# Side-chain swaps in a minibinder against a Parachlamydiaceae DUF177 protein

The target is a DUF177 domain-containing protein from a Parachlamydiaceae bacterium.

Target sequence: MDERFKIFFEHLHDGGTETIDITCDPAFLEVSEEALFFTKPVKISGEAYLTDETLILHLNIATTASILCSICNAPVEVAIELTNFYHTEQIEEIKNGCFNYQEAVREAVLLEVPAFAECHEGNCPDRKVITQFLKKPTSAKNDGHQPFADINLDQFKL

Starting binder: SLEEIYEMLKRRADEIDRENKATPENFAALKEIQAILREVSKILEDQIAAVAAAGDDEEELRRLQKLHLETIKLYVSVVDLALRFRRQ

Predicted starting complex, target first:
Amino acid sequence: MDERFKIFFEHLHDGGTETIDITCDPAFLEVSEEALFFTKPVKISGEAYLTDETLILHLNIATTASILCSICNAPVEVAIELTNFYHTEQIEEIKNGCFNYQEAVREAVLLEVPAFAECHEGNCPDRKVITQFLKKPTSAKNDGHQPFADINLDQFKL
Amino acid sequence: SLEEIYEMLKRRADEIDRENKATPENFAALKEIQAILREVSKILEDQIAAVAAAGDDEEELRRLQKLHLETIKLYVSVVDLALRFRRQ
Repeated sequence: MDERFKIFFEHLHDGGTETIDITCDPAFLEVSEEALFFTKPVKISGEAYLTDETLILHLNIATTASILCSICNAPVEVAIELTNFYHTEQIEEIKNGCFNYQEAVREAVLLEVPAFAECHEGNCPDRKVITQFLKKPTSAKNDGHQPFADINLDQFKL
Repeated sequence: SLEEIYEMLKRRADEIDRENKATPENFAALKEIQAILREVSKILEDQIAAVAAAGDDEEELRRLQKLHLETIKLYVSVVDLALRFRRQ
């Protein structure tokens, strides 16, 4: 199992790339609780290569998490899609010419799990009931502070 | 320019790092910076491929390759920072 996450980068010194395309059981994420578990295999695709004595992994990672609705605690499936994920390692810090990227993927997937989910595609039936007992939500995500709203990357795309 | 976008994101990440507070706002900002850096890295990859295929501007290719690597390194550092904040 752990052998699938290993990169032997000795051959990459010649300027080659190693293709990564695996699908694995989410057990390696080491989380399976009512509040958070994964309902689909983890699909990992991409490549590994060397640049300036740095091992670079460029990955697309996909799975599906089940988390609890923040309002009513019903289970909600949330797609986890992490595209163009990068991880780097200095090759001088890697023992035996072999890097295992399992933990990097595990941490990246868990970091992508949202802290908030709402059932019924954002229309939890219990929201009306609960809001009558709460102050109005002002912890809002309205963009009064959105320093990145002015970024337009479309002009750079080919 | 992509360099200006990179520098803006780096400054913001450095500010969050110096503040060193795992607030929901800071975590959300780190996640947004990560998403933007992933997109910038893809754009740079495509630009590098196009310039390399044309084969007539070594200076531009070197500039793009340098920025691409710096963008990747910044991305990884922002991921590490987000993980550090998650653990607090």

All structures and binding changes described here are computed predictions, not measurements.

## A50L/L83R

Binder A50, in helix 2, only grazes target L158, while L83, in helix 3, rests against target E107 and L111. If A50L/L83R is made, the binder is predicted to bind worse, so the starting design remains the parent sequence.

L50 gains contact with L158. R83 forms a salt bridge with E107 but leaves L111, and the ion pair may be poor compensation for that hydrophobic contact.

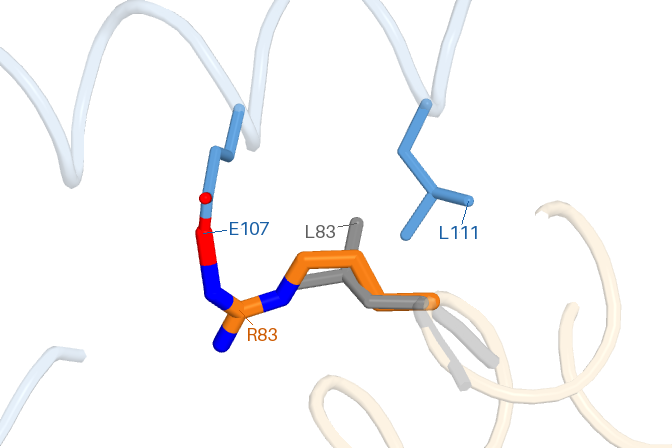
L83R beside target E107 and L111, with the old side chain in gray, the new one in orange and target residues in blue. These views use one predicted model apiece and draw its polar contacts as dashes; some don't hold up in repeat predictions, and the text doesn't count them.

## Q47T/V79A

Binder Q47, in helix 2, hydrogen-bonds to the backbone of target F156 and lies against L158. V79, in helix 3, skims target L111. Q47T/V79A likely makes a much looser binder than the parent sequence and is dropped.

A79 remains marginal, T47 scarcely reaches either partner, and binder E39 loses its salt bridge to target K157. Threonine is probably too short to hold this loop.

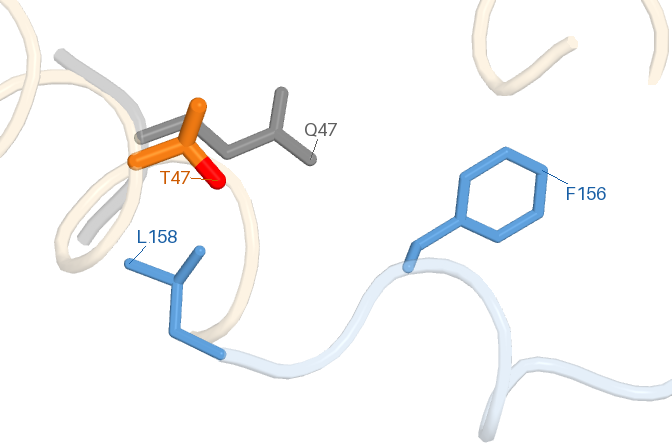
Q47T with target F156 and L158.

## V79L/R86M

Both sites are in helix 3. Binder V79 brushes target L111, and R86 leans on L111 while hydrogen-bonding to the backbone of L110 and L111. The V79L/R86M variant is predicted to be less able to bind and is set aside.

L79 reaches target F85, and M86 still meets L111. Methionine cannot donate arginine's hydrogen bonds, however, which may outweigh the added packing.

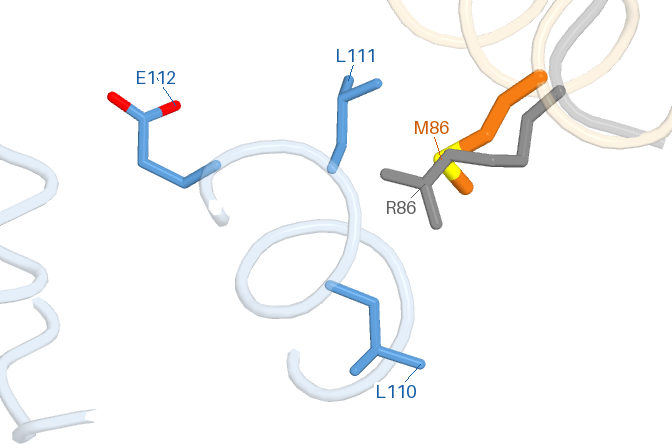
R86M with target L110, L111 and E112.

## I5Y/E32Y

Binder I5, in helix 1, contacts target I151 and F156, and E32, in helix 2, contacts F148. Applied to the parent sequence, I5Y/E32Y is predicted to be roughly binding-neutral and is not adopted.

Y5 adds target L153 and a hydrogen bond to the N152 backbone, and Y32 adds I151. Binder I36 loses F148, so the rings may partly redistribute packing around an already covered loop.

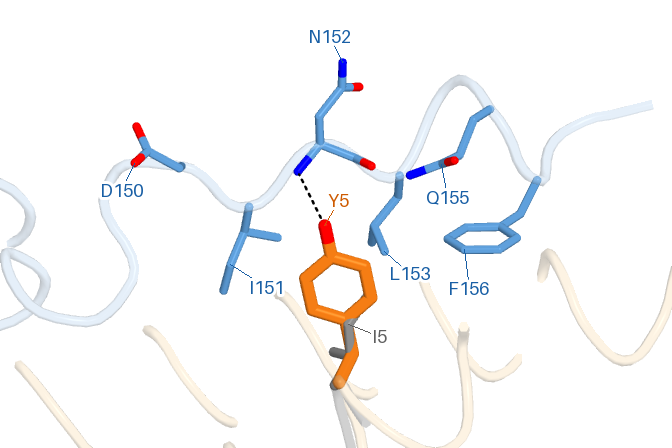
I5Y with target D150, I151, N152, L153, Q155 and F156.

## Q47N/Y75L

Binder Q47 holds the target's F156 backbone and L158, while Y75, in helix 3, lies across target F85 and Y86. The candidate bearing Q47N/Y75L falls far below the parent sequence in predicted binding and is discarded.

N47 preserves glutamine's contacts. L75 keeps Y86 but loses F85, and binder R38 releases target L82 and T83. Despite new contacts from binder S41 and V76 to Y86, losing the aromatic ring is the likelier cause.

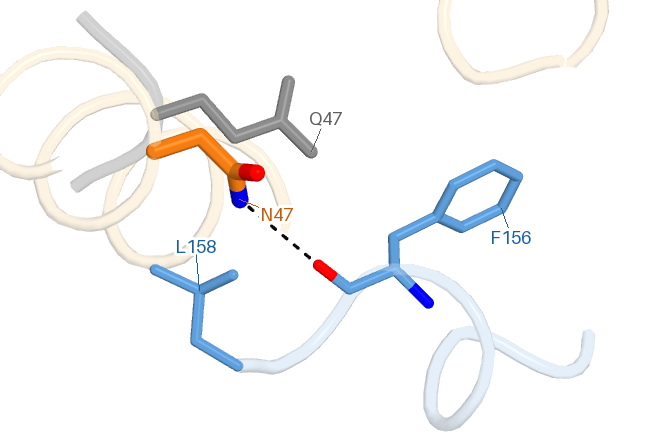
Q47N with target F156 and L158.

## V40T/E45D

In helix 2, binder V40 sits against target L153, and E45 lies near the like-charged target E47. The predicted effect of V40T/E45D on binding is favorable, and this candidate becomes the parent sequence.

T40 only brushes L153, and D45 has no persistent target contact. Shortening the acidic side chain plausibly eases repulsion from E47, although neither swap is tested alone.

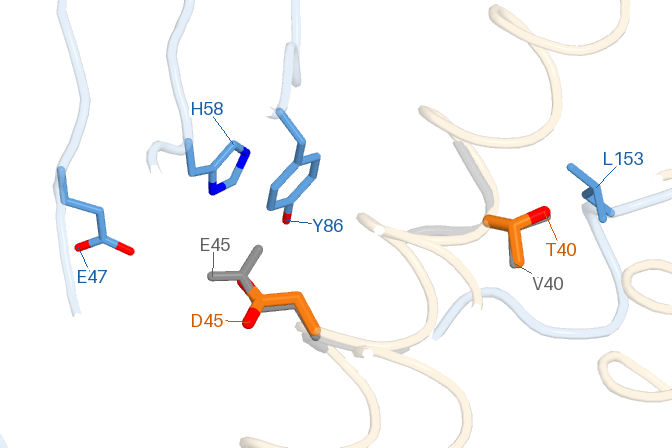
V40T/E45D with target E47, H58, Y86 and L153.

## S41E/D46N

Binder S41 lies against target Y86, and D46, also in helix 2, is at the fringe of L158. With S41E/D46N, the binder is expected to bind far worse, so the parent sequence stands.

N46 stays peripheral. E41 hydrogen-bonds to Y86, but binder H68 loses its own bond to that tyrosine, R38 leaves target L82, and K31 loses its bond to the target L111 backbone. Glutamate may crowd Y86 and shift the helix.

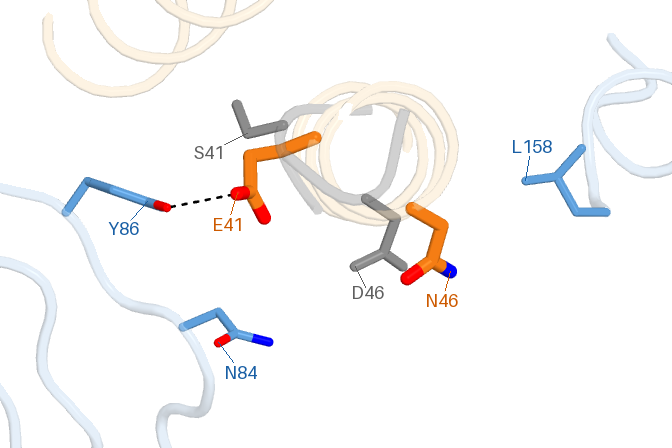
S41E/D46N with target N84, Y86 and L158.

## F27Y/A82M

Binder F27, in helix 2, and A82, in helix 3, both contact target L111. F27Y/A82M likely loosens binding greatly and is not kept.

M82 maintains contact, but Y27 hardly meets L111, and binder K31 loses its hydrogen bond to that residue's backbone. The added hydroxyl, the bulkier methionine or both may disturb a close hydrophobic fit.

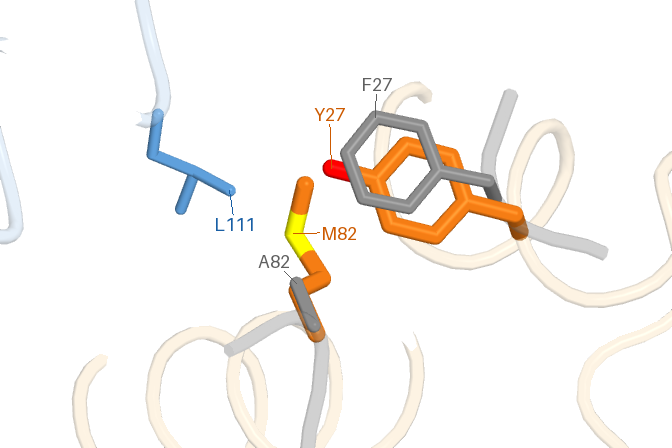
F27Y/A82M around target L111.

## S41I/L69R

Binder S41 adjoins target Y86, while L69, in helix 3, now only skims target T51, D52 and I56. The S41I/L69R variant is predicted to be far less able to bind, leaving the parent sequence in place.

The complex cannot be modelled with confidence, so no new contacts can be assigned. A branched side chain crowding Y86 would fit the S41E result, but arginine could also be responsible.

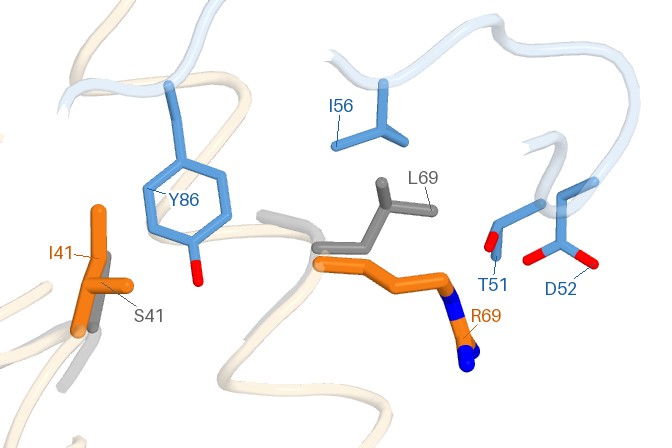
S41I/L69R with target T51, D52, I56 and Y86.

## L9F/A50W

Binder L9, in helix 1, contacts target F148, and A50 lies just at the edge of L158. In the prediction, L9F/A50W leaves binding about unchanged, and it is not carried forward.

F9 adds target I151, W50 settles against L158, and binder E32 gains a hydrogen bond to the F148 backbone. These sites appear to tolerate bulk, though the contacts do not explain the lack of benefit.

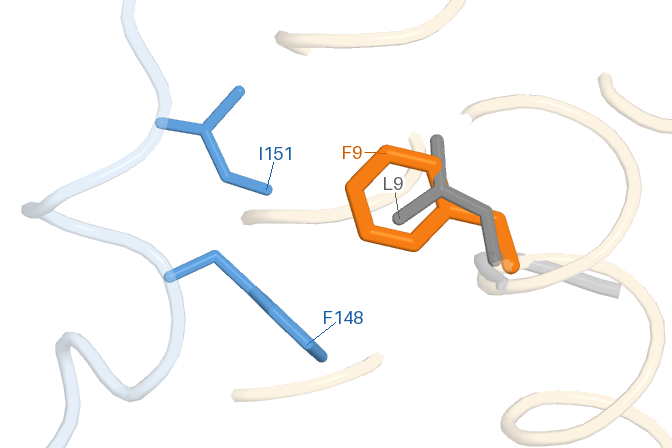
L9F with target F148 and I151.

## T40I/V76T

Binder T40 grazes target L153, and V76, in helix 3, rests on target H87 and T88. The binder bearing T40I/V76T is predicted to underperform the parent sequence and is dropped.

I40 restores packing with L153, whereas T76 makes only faint contact with target Y86, H87 and T88. Replacing a methyl with a hydroxyl may weaken the fit against this strand.

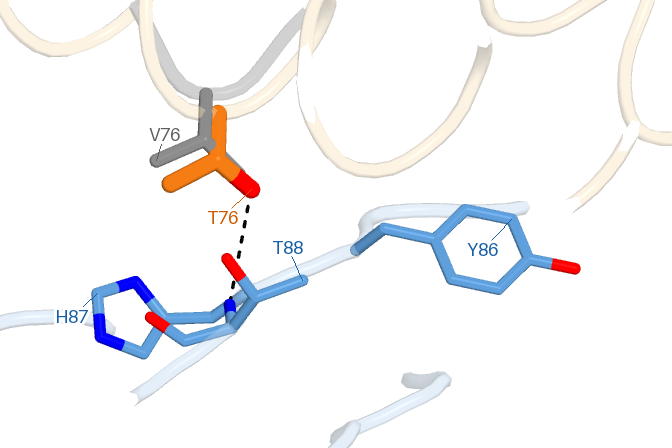
V76T with target Y86, H87 and T88.

## K42N/L83K

Binder K42, in helix 2, lightly touches target N84, and L83 contacts E107 and L111. The expected effect of K42N/L83K on binding is strongly unfavorable, and the parent sequence is retained.

N42 fits closer to N84. K83, like arginine earlier, pairs with E107 and gives up L111. The recurrence suggests that position 83 needs a hydrophobic residue, though K42N may contribute to this larger decline.

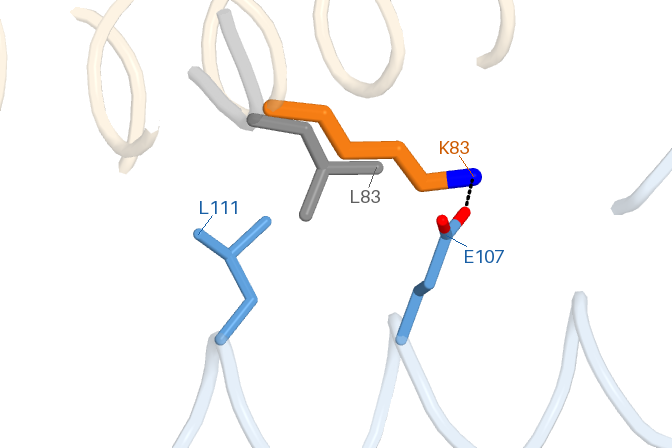
L83K with target E107 and L111.

## F27H/Y75L

Binder F27 contacts target L111, and Y75 spans F85 and Y86. If F27H/Y75L is made, predicted binding is much worse, so neither swap is kept.

H27 finds no stable partner, and L75 again loses F85. Binder K31 and R38 lose their hydrogen bonds to the backbone of target L111 and T83, respectively. Both swaps remove hydrophobic aromatic contact, and either could account for the decline.

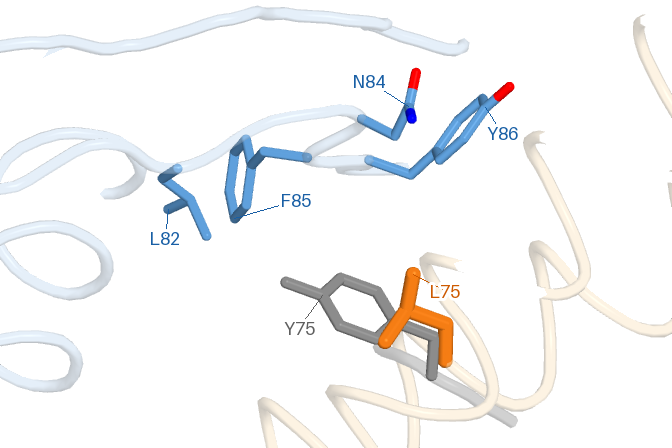
Y75L with target L82, N84, F85 and Y86.

## M8R/S41G

Binder M8, in helix 1, lies against target I151, and S41 against Y86. M8R/S41G likely makes a tighter binder, and it becomes the new parent sequence.

R8 keeps I151, adds target F148, hydrogen-bonds to the P147 backbone and forms a salt bridge with D150. Arginine suits this loop because its aliphatic stem can pack while its tip reaches polar groups.

Target Y86 loses its bond to binder H68 but now hydrogen-bonds to the backbone of G41 and K42 and to D45, which also bonds to target H58. Removing the serine side chain probably lets Y86 approach the helix. The two swaps' contributions cannot be separated.

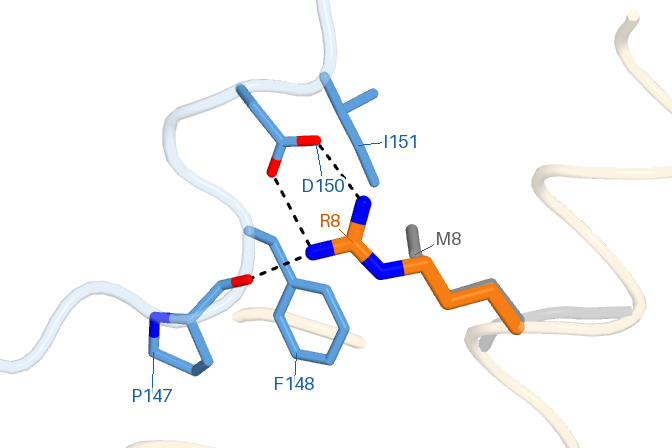
M8R with target P147, F148, D150 and I151.

## S1G/T40M

Binder S1, at the N-terminus, skims target F156, and T40 skims L153. The S1G/T40M variant is predicted to bind about as well as the parent sequence, which is retained.

G1 remains marginal, while M40 makes fuller contact with L153. Together with the threonine and isoleucine candidates, this suggests that packing from position 40 matters little.

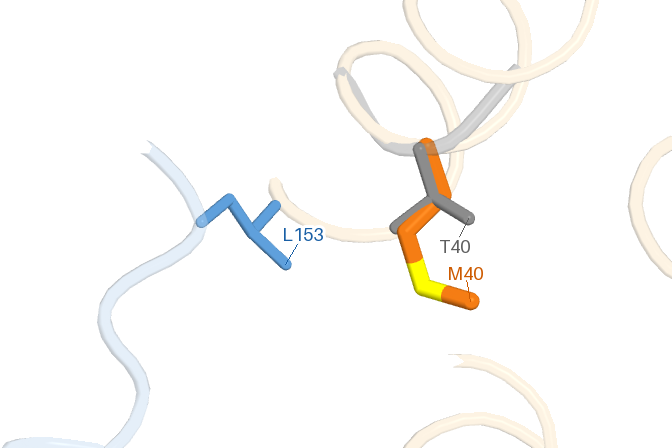
T40M with target L153.

## R38G/K42F

In helix 2, binder R38 contacts target L82 and N84 and hydrogen-bonds to the T83 backbone. K42 now lies against N84 and bonds to Y86 through its own backbone. Applied to the parent sequence, R38G/K42F is computed to be about binding-neutral and is not adopted.

F42 preserves lysine's contacts, but G38 only grazes N84 and Y86. Binder K31 and D45 lose hydrogen bonds to target L111 and H58, respectively, while E32 gains contact with P147. The contacts do not explain the unchanged outcome, but these bonds may be dispensable here.

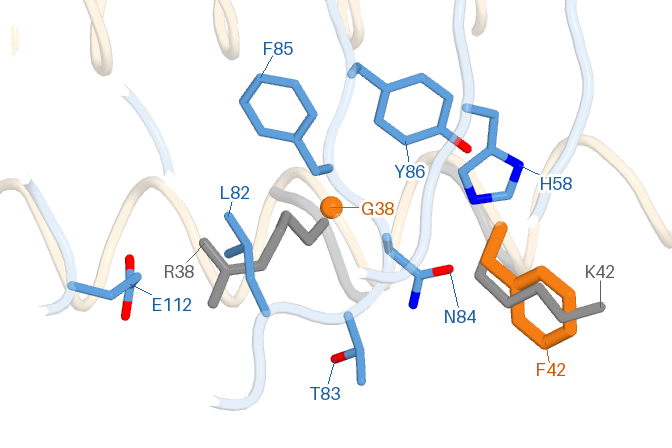
R38G/K42F with target H58, L82, T83, N84, F85, Y86 and E112.

## Final design and target preferences

The best design carries M8R/V40T/S41G/E45D. It has a confidently modelled interface and is predicted to bind better than the starting binder.

Final binder: SLEEIYERLKRRADEIDRENKATPENFAALKEIQAILRETGKILDDQIAAVAAAGDDEEELRRLQKLHLETIKLYVSVVDLALRFRRQ

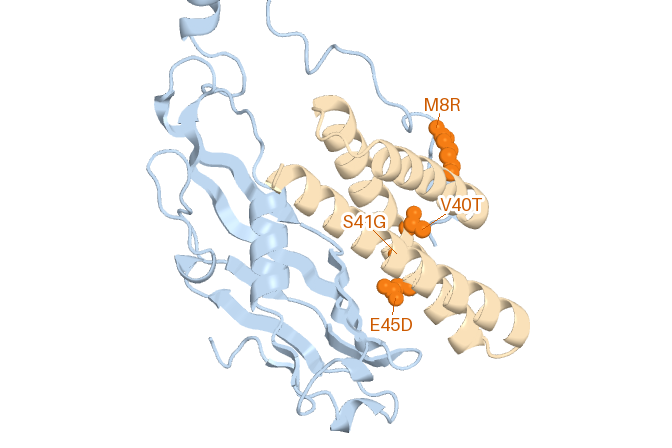
The final complex, with the target in pale blue, the binder in pale orange and side chains that differ from the start as orange spheres.

Because every candidate pairs two swaps, preferences at single positions are inferences. Around target L111, the predictions favor hydrophobic contact from binder F27 and L83, a small A82, and R86 for hydrogen bonds to the target backbone. They disfavor more polar rings at 27 and trading leucine at 83 for a salt bridge.

Along the target strand from F85 to H87, they favor aromatic binder Y75 and nonpolar V76, with I72 also covering Y86. Glycine at 41 appears to leave room for that tyrosine, and aspartate at 45 bonds to it while likely limiting repulsion from target E47. Larger residues at 41 and leucine at 75 are best avoided.

The target's C-terminal stretch, from F148 to L158, is held by hydrophobic binder residues L2, I5, L9, I33, I36 and I43. Here the predictions favor arginine at 8, reaching target D150, and glutamine at 47, reaching the F156 backbone. Extra bulk at binder positions 5, 9, 32, 40 and 50 adds contacts but brings no predicted gain in the combinations tried.